The target is the exodeoxyribonuclease 7 small subunit.

Target sequence: MSEEEHKEHAPTFEEAMEHLEQIVTKLEENDVPLEKAIDLFQEGMALSKICHDKLESVSKKMDQMISSDGESKPFTLREDDQQ

Starting binder: KKKKKIIKELNKKYKKALKKEKKLFKKEEKSFEKAAKKFYKLAKGGSDKDYEIAKSEFNKSFVKFLRKQIKFFRKQFKDRKKIKKLAKKLKKKK

Structure prediction before any mutation:
Amino acid sequence: MSEEEHKEHAPTFEEAMEHLEQIVTKLEENDVPLEKAIDLFQEGMALSKICHDKLESVSKKMDQMISSDGESKPFTLREDDQQ
Amino acid sequence: KKKKKIIKELNKKYKKALKKEKKLFKKEEKSFEKAAKKFYKLAKGGSDKDYEIAKSEFNKSFVKFLRKQIKFFRKQFKDRKKIKKLAKKLKKKK
């Protein structure tokens, strides 16, 4: 478990997108050593998965809103159980 | 009635596009993992020229993939905002 990940909070969709753009910038600006390029690759893949999951969650909420009149479910992440 | 059906069809289209992109993402992830292994082998015993070419091609391909992903995610977010706005208007009218 990473204490820094706990401190920083799970990224929002916009935060994940910003990090993806930063990864692109790093790969374009500098001649990146092999080990760092692999780290950036792994980080980029993880951030992309987060974005997919968040968009998929929005799709489910939209289907519920459109299909069943008047029923909406709040989306929350469990944040206090990560000790 | 007709507007609600159109919104349902658009949402279904966007869900299908997201599922398709997730499958492509998994394929590309495996492809990049393969390229990373080849890259590592070249660093150990390949020529410096072959190493630099492989490194440049890996970085170019990954940048292109990430830019395509970013564009897709931004479009999905924007389009879903529009549909949500329309769905809210239909609820208020009824």

All structures and binding effects here are computed estimates that await experimental confirmation.

## Step 1: Positions 55, 63, 65

Problem: In the binder, we change lysine 55 to methionine, valine 63 to isoleucine and phenylalanine 65 to methionine. The originals contact target Asp31/Val32, Leu27/Glu28 and Met45, respectively. Is this harmful or helpful?

Solution: Neither, the prediction suggests, so the starting binder remains our template, the best design so far. Binder Met55 trades a salt bridge for packing against target Leu34 and Ala37, perhaps an even exchange, while Met65 loses contact.

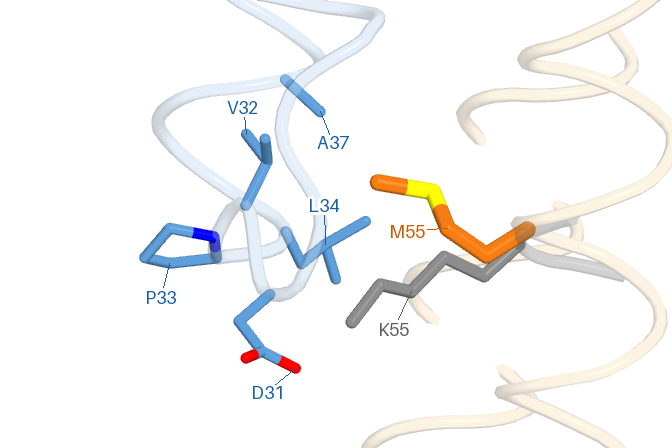
Lysine 55 to methionine near target Asp31, Leu34 and Ala37, with the old side chain gray, the new orange and target residues blue. Each close-up shows one of several predicted models, with close polar atoms joined by dashes; some don't hold up in repeat predictions, and the text doesn't count them.

## Step 2: Positions 32, 43, 66, 67

Problem: Take phenylalanine 32 to leucine, alanine 43 to tyrosine, leucine 66 to valine and arginine 67 to proline. Binder Phe32 meets target Phe41/Met45, Leu66 meets Ile23/Val24, and Arg67 pairs with Glu28. Is this variant stronger?

Solution: No, it is predicted to be weaker. Both smaller hydrophobic side chains lose contacts, and the Glu28 salt bridge disappears. Proline probably also strains the binder's second helix.

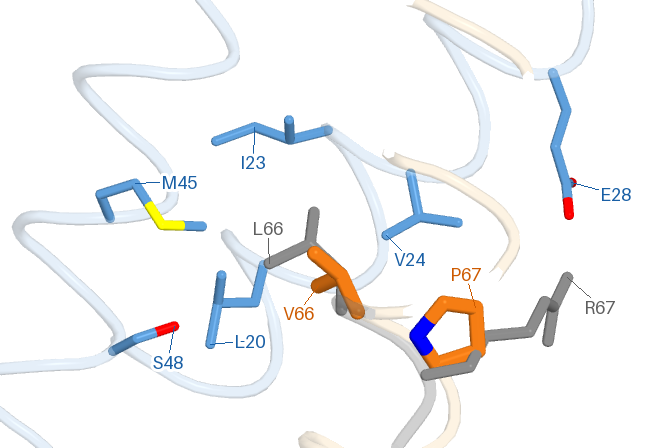
Leucine 66 to valine and arginine 67 to proline near target Ile23, Val24 and Glu28.

## Step 3: Positions 63, 80

Problem: Binder Val63 touches target Leu27/Glu28, and Arg80 hydrogen-bonds to target Leu55/Ser59. Would valine 63 to lysine with arginine 80 to glutamine beat the template?

Solution: Yes, modelled binding improves, and this becomes the template. Binder Lys63 also reaches target Val24, and its charge may suit Glu28. Gln80 keeps only target Val58, while binder Tyr14 takes over Leu55 and Ser59. Either mutation could be responsible.

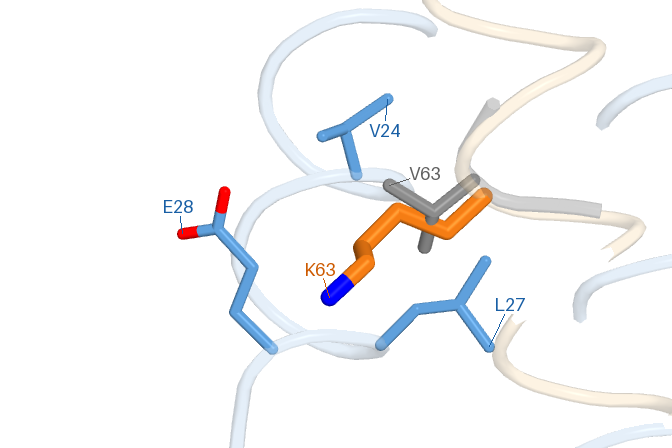
Valine 63 to lysine near target Val24, Leu27 and Glu28.

## Step 4: Positions 63, 66, 74

Problem: Consider lysine 63 to tyrosine, leucine 66 to phenylalanine and arginine 74 to histidine. The first two sit against target Val24; Arg74 pairs with target Glu21. Harmful or helpful?

Solution: Harmful, by prediction. The Glu21 salt bridge becomes a hydrogen bond. Binder Phe66 spreads onto target Leu27 and Met45 as binder Phe62 loses them, which suggests crowding.

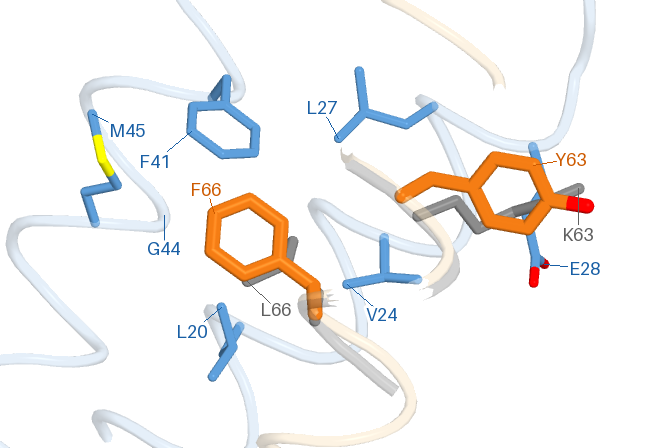
Leucine 66 to phenylalanine and lysine 63 to tyrosine near target Val24, Leu27 and Met45.

## Step 5: Positions 15, 55, 70

Problem: We change lysine 15 to arginine, lysine 55 to arginine and isoleucine 70 to leucine. These currently touch target Ser59/Asp63, Pro33 and Met17/Leu20/Glu21, respectively. Is binding stronger?

Solution: No, predicted binding is similar, and the template stays. Binder Arg15 keeps the Asp63 salt bridge and Leu70 keeps the same partners, so these conservative swaps probably preserve the chemistry.

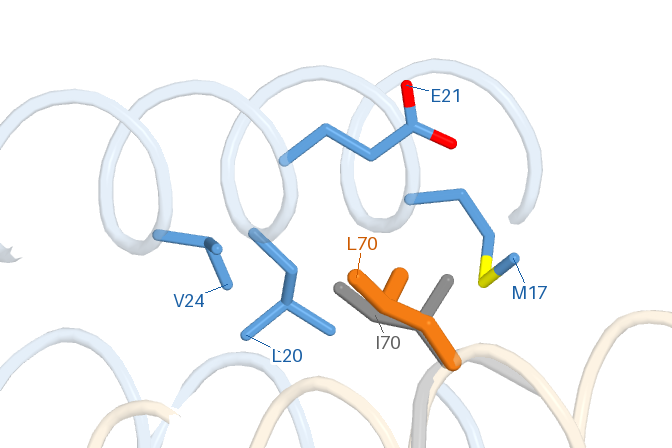
Isoleucine 70 to leucine near target Met17, Leu20 and Glu21.

## Step 6: Positions 62, 84, 91

Problem: Take phenylalanine 62 to leucine, lysine 84 to histidine and lysine 91 to arginine. The originals rest against target Leu27/Phe41/Met45, Met62 and Met65, respectively. Does this version outdo the template?

Solution: Yes, it is computed to bind better, and all three carry forward. Binder Leu62 retains Leu27 and Phe41, His84 adds Met65, and Arg91 pairs with target Asp69. A less bulky core may help, but no mutation is tested alone.

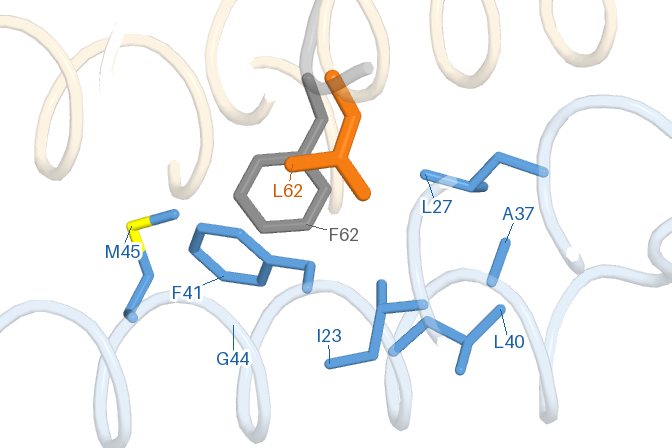
Phenylalanine 62 to leucine near target Leu27, Phe41 and Met45.

## Step 7: Positions 2, 76, 90

Problem: Consider lysine 2 to arginine, glutamine 76 to methionine and leucine 90 to isoleucine. Only Gln76 has a firm partner, target Leu55. Harmful or helpful?

Solution: Neither, by prediction. Binder Met76 still meets Leu55 and the others hold no lasting contact, which probably explains the tie.

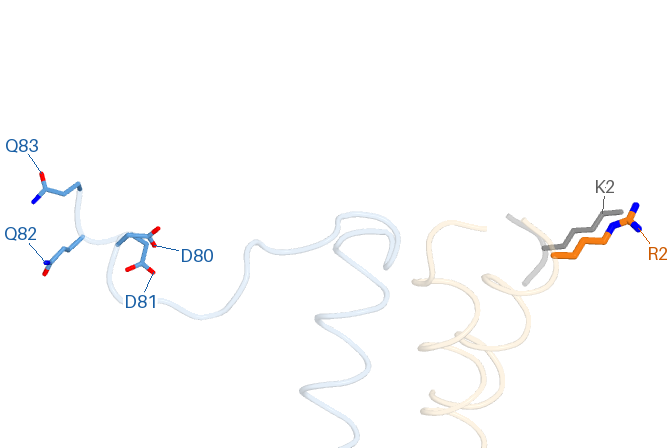
Lysine 2 to arginine, shown with target Asp80 and Asp81.

## Step 8: Positions 43, 55

Problem: Binder Ala43 grazes target Leu34, and Lys55 now pairs with target Asp31. Does alanine 43 to glutamate with lysine 55 to leucine strengthen binding?

Solution: No, modelled binding is about equal. Binder Glu43 finds no partner, and Leu55 settles against target Pro33 and Leu34. Again, packing seems able to replace this salt bridge.

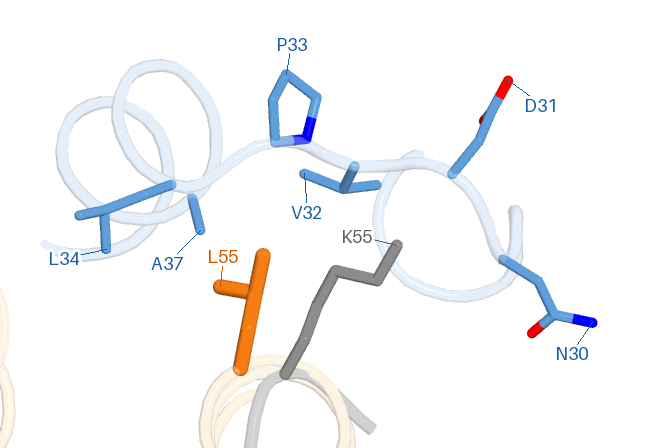
Lysine 55 to leucine near target Asp31, Pro33 and Leu34.

## Step 9: Positions 8, 22, 32, 59

Problem: We change lysine 8 to glutamate, lysine 22 to proline, phenylalanine 32 to asparagine and asparagine 59 to glutamate. The originals lie by target Ile66, Glu56, Phe41 and Leu27, respectively. Is this better than the template?

Solution: No, predicted binding is far poorer. The Glu56 salt bridge goes, binder Asn32 only brushes Phe41, and binder Phe25 loses its packing. Proline may distort the first helix, while polar asparagine probably covers an aromatic ring poorly.

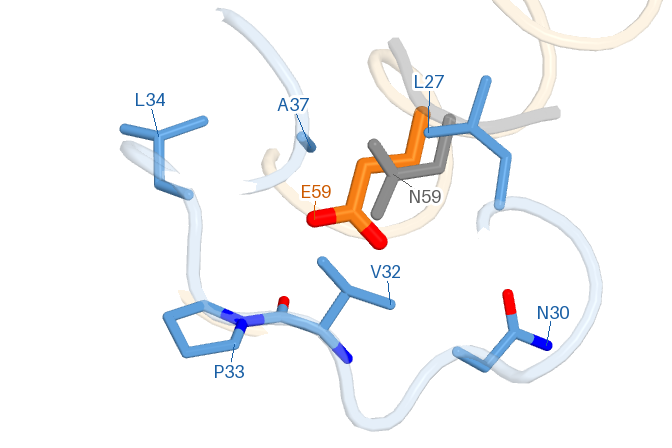
Asparagine 59 to glutamate near target Leu27 and Ala37.

## Step 10: Positions 6, 14, 61

Problem: Take isoleucine 6 to glutamate, tyrosine 14 to leucine and serine 61 to glycine. Only Tyr14 engages the target, at Leu55 and Ser59. Harmful or helpful?

Solution: Neither, the computation suggests. None of the replacements holds the target, but binder Lys4 gains a salt bridge to target Asp69, possibly compensating.

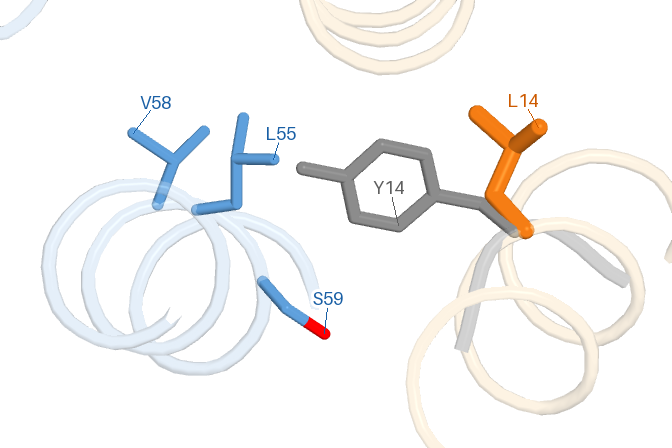
Tyrosine 14 to leucine near target Leu55 and Ser59.

## Step 11: Positions 3, 11, 40

Problem: Consider lysine 3 to leucine, asparagine 11 to glutamine and tyrosine 40 to phenylalanine. Lys3 has no partner, Asn11 meets target Met62/Asp63, and Tyr40 skims target Leu34. Is this variant stronger?

Solution: No, it is expected to bind about as well. The longer Gln11 adds hydrogen bonding to target Ser59 and packing against Ile66, but losses elsewhere may offset them.

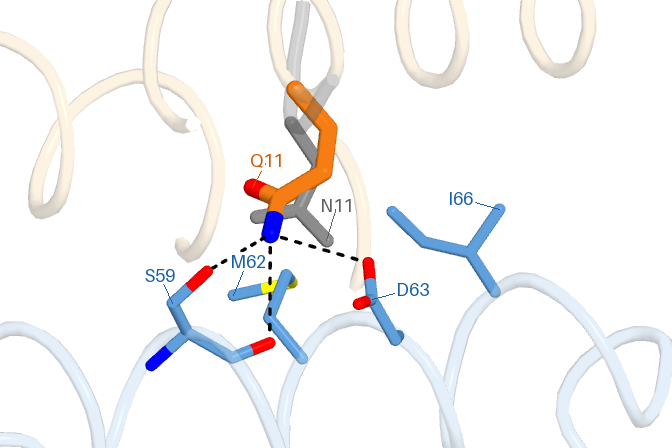
Asparagine 11 to glutamine near target Ser59, Asp63 and Ile66.

## Step 12: Positions 19, 25

Problem: Binder Lys19 has no partner, while Phe25 covers target Met45, Ser48 and Lys49. Would lysine 19 to alanine with phenylalanine 25 to tyrosine beat the template?

Solution: No, they are predicted to be on par. Tyr25 hydrogen-bonds to the Met45 backbone, perhaps balanced by binder Glu29 losing its salt bridge to Lys49.

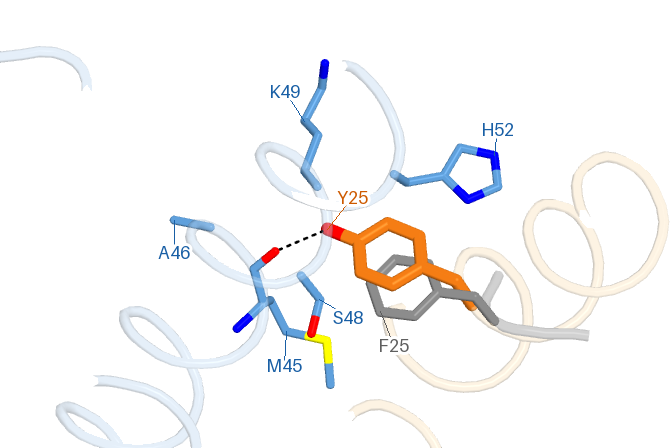
Phenylalanine 25 to tyrosine near target Met45, Ser48 and Lys49.

## Step 13: Positions 11, 25, 36, 39

Problem: Asparagine 11 to glutamine and phenylalanine 25 to tyrosine return, with alanine 36 to isoleucine and phenylalanine 39 to leucine. Ala36 touches target Ile38, and Phe39 target Leu34. Harmful or helpful?

Solution: Helpful, by prediction, and this becomes the template. Gln11 and Tyr25 repeat their hydrogen bonds, Leu39 keeps Leu34, and Ile36 spans target Ile38 and Phe41. Since the first two appeared in ties, fuller hydrophobic packing at 36 is a plausible, unproven cause.

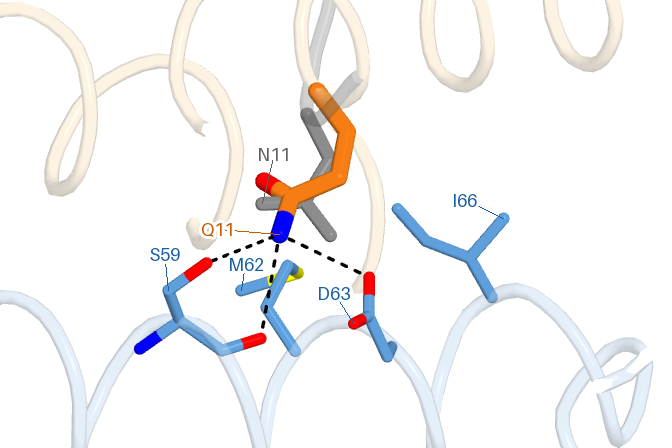
Asparagine 11 to glutamine near target Ser59, Met62 and Asp63.

## Step 14: Positions 18, 25, 70

Problem: We change leucine 18 to methionine, tyrosine 25 to lysine and isoleucine 70 to valine. These touch target His52/Leu55, Met45/Ser48 and Met17/Leu20/Glu21, respectively. Is binding stronger?

Solution: No, computed binding is similar. The tyrosine's hydrogen bond goes, but all three replacements keep their packing partners, which may matter more here.

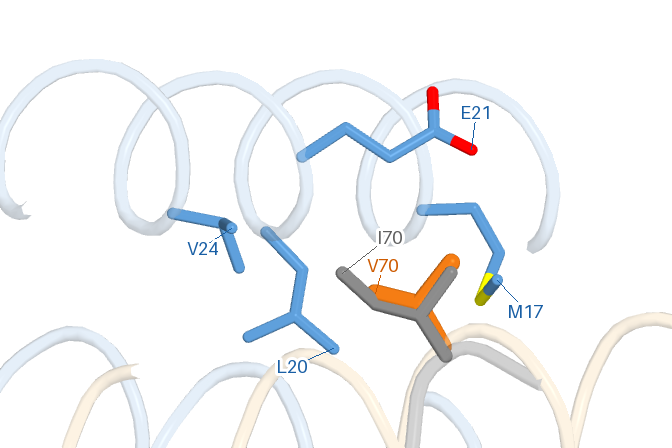
Isoleucine 70 to valine near target Met17, Leu20 and Glu21.

## Step 15: Positions 51, 62, 80, 83

Problem: Take tyrosine 51 to isoleucine, leucine 62 to glutamate, glutamine 80 to tryptophan and isoleucine 83 to leucine. The originals contact target Leu34, Leu27/Phe41, Val58 and Met62, respectively. Does this outdo the template?

Solution: No, modelled binding is poorer. Binder Ile51 loses contact, Glu62 loses Leu27, Leu83 hardly reaches Met62, and Trp80 adds no partner. Placing a charge in the hydrophobic core at 62 is a likely contributor.

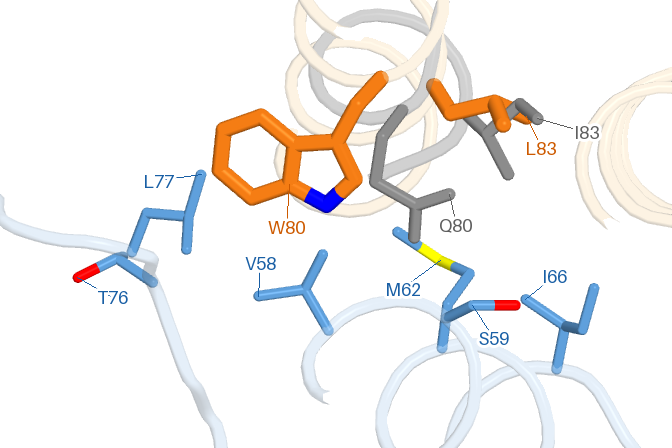
Glutamine 80 to tryptophan and isoleucine 83 to leucine near target Val58 and Met62.

## Step 16: Positions 83, 91

Problem: Binder Ile83 touches target Met62, and Arg91 now meets target Met65/Gly70. Is isoleucine 83 to phenylalanine with arginine 91 to leucine harmful or helpful?

Solution: Neither, by prediction. Phe83 keeps Met62, and Leu91 lies against target Ile66, Asp69 and Gly70, perhaps making up for arginine's lost hydrogen bond.

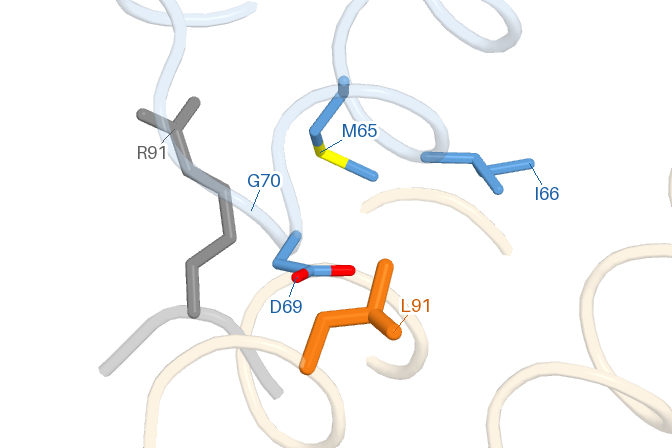
Arginine 91 to leucine near target Met65, Ile66 and Gly70, with the old binder overlaid on the new pose.

## Step 17: Positions 4, 11, 67, 77

Problem: Consider lysine 4 to leucine, glutamine 11 to asparagine, arginine 67 to lysine and phenylalanine 77 to alanine. Their target partners include Asp69, Ser59/Asp63, Glu28 and Phe13, respectively. Is this variant stronger?

Solution: No, predicted binding is comparable. Binder Leu4 loses Asp69, but Asn11 keeps Asp63, Lys67 its salt bridge and Ala77 its Phe13 contact. Glutamine's extra contacts appear dispensable.

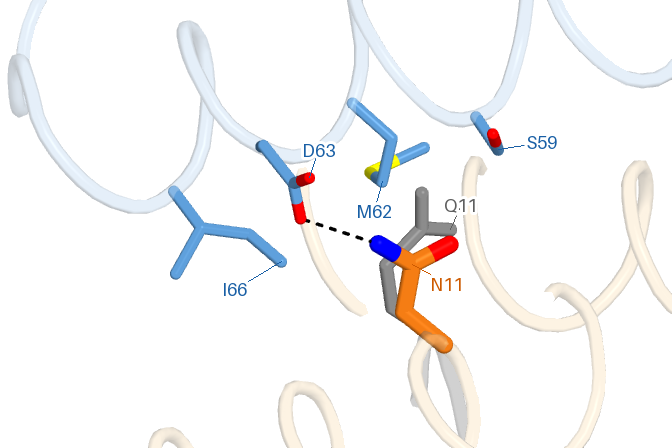
Glutamine 11 to asparagine near target Ser59, Met62 and Asp63.

## What the target wants

The best design carries the mutations of steps 3, 6 and 13. It is predicted to bind far better than the start, with a confidently modelled interface.

Final binder: KKKKKIIKELQKKYKKALKKEKKLYKKEEKSFEKAIKKLYKLAKGGSDKDYEIAKSEFNKSLKKFLRKQIKFFRKQFKDQKKIHKLAKKLRKKK

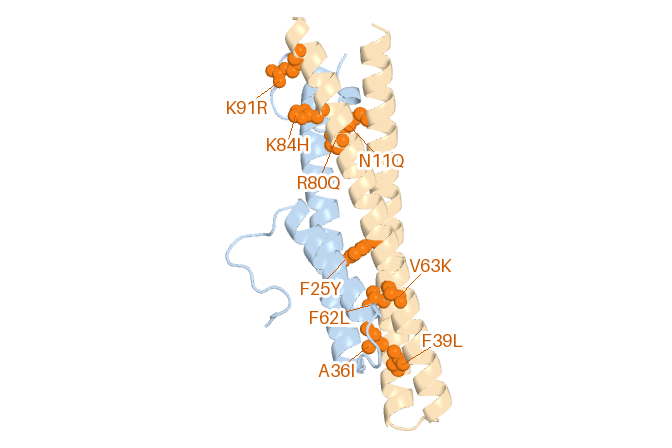
The final complex, with the target pale blue, the binder pale orange and side chains differing from the start as orange spheres.

The predictions favor a hydrophobic face across both binder helices. Binder Phe32, Ile36, Phe58 and Leu62 surround target Phe41, Leu66 meets target Ile23, and Ile70 and Phe73 cover target Met17. Positions 58 and 73 are never varied, so their importance is inferred from contacts alone.

Around this core, the favored design places positive side chains at binder 15, 67 and 74 opposite target Asp63, Glu28 and Glu21. It also has lysine at 63, amides at 11 and 80, and histidine at 84. Binder positions 25, 55 and 91 tolerate varied chemistry, and 70 accepts several aliphatic shapes.

The predictions argue against proline within the helices, a charge at 62, a smaller or polar residue at 32, and shrinking or enlarging Leu66. Each warning is an inference, because these mutations all arrive alongside others.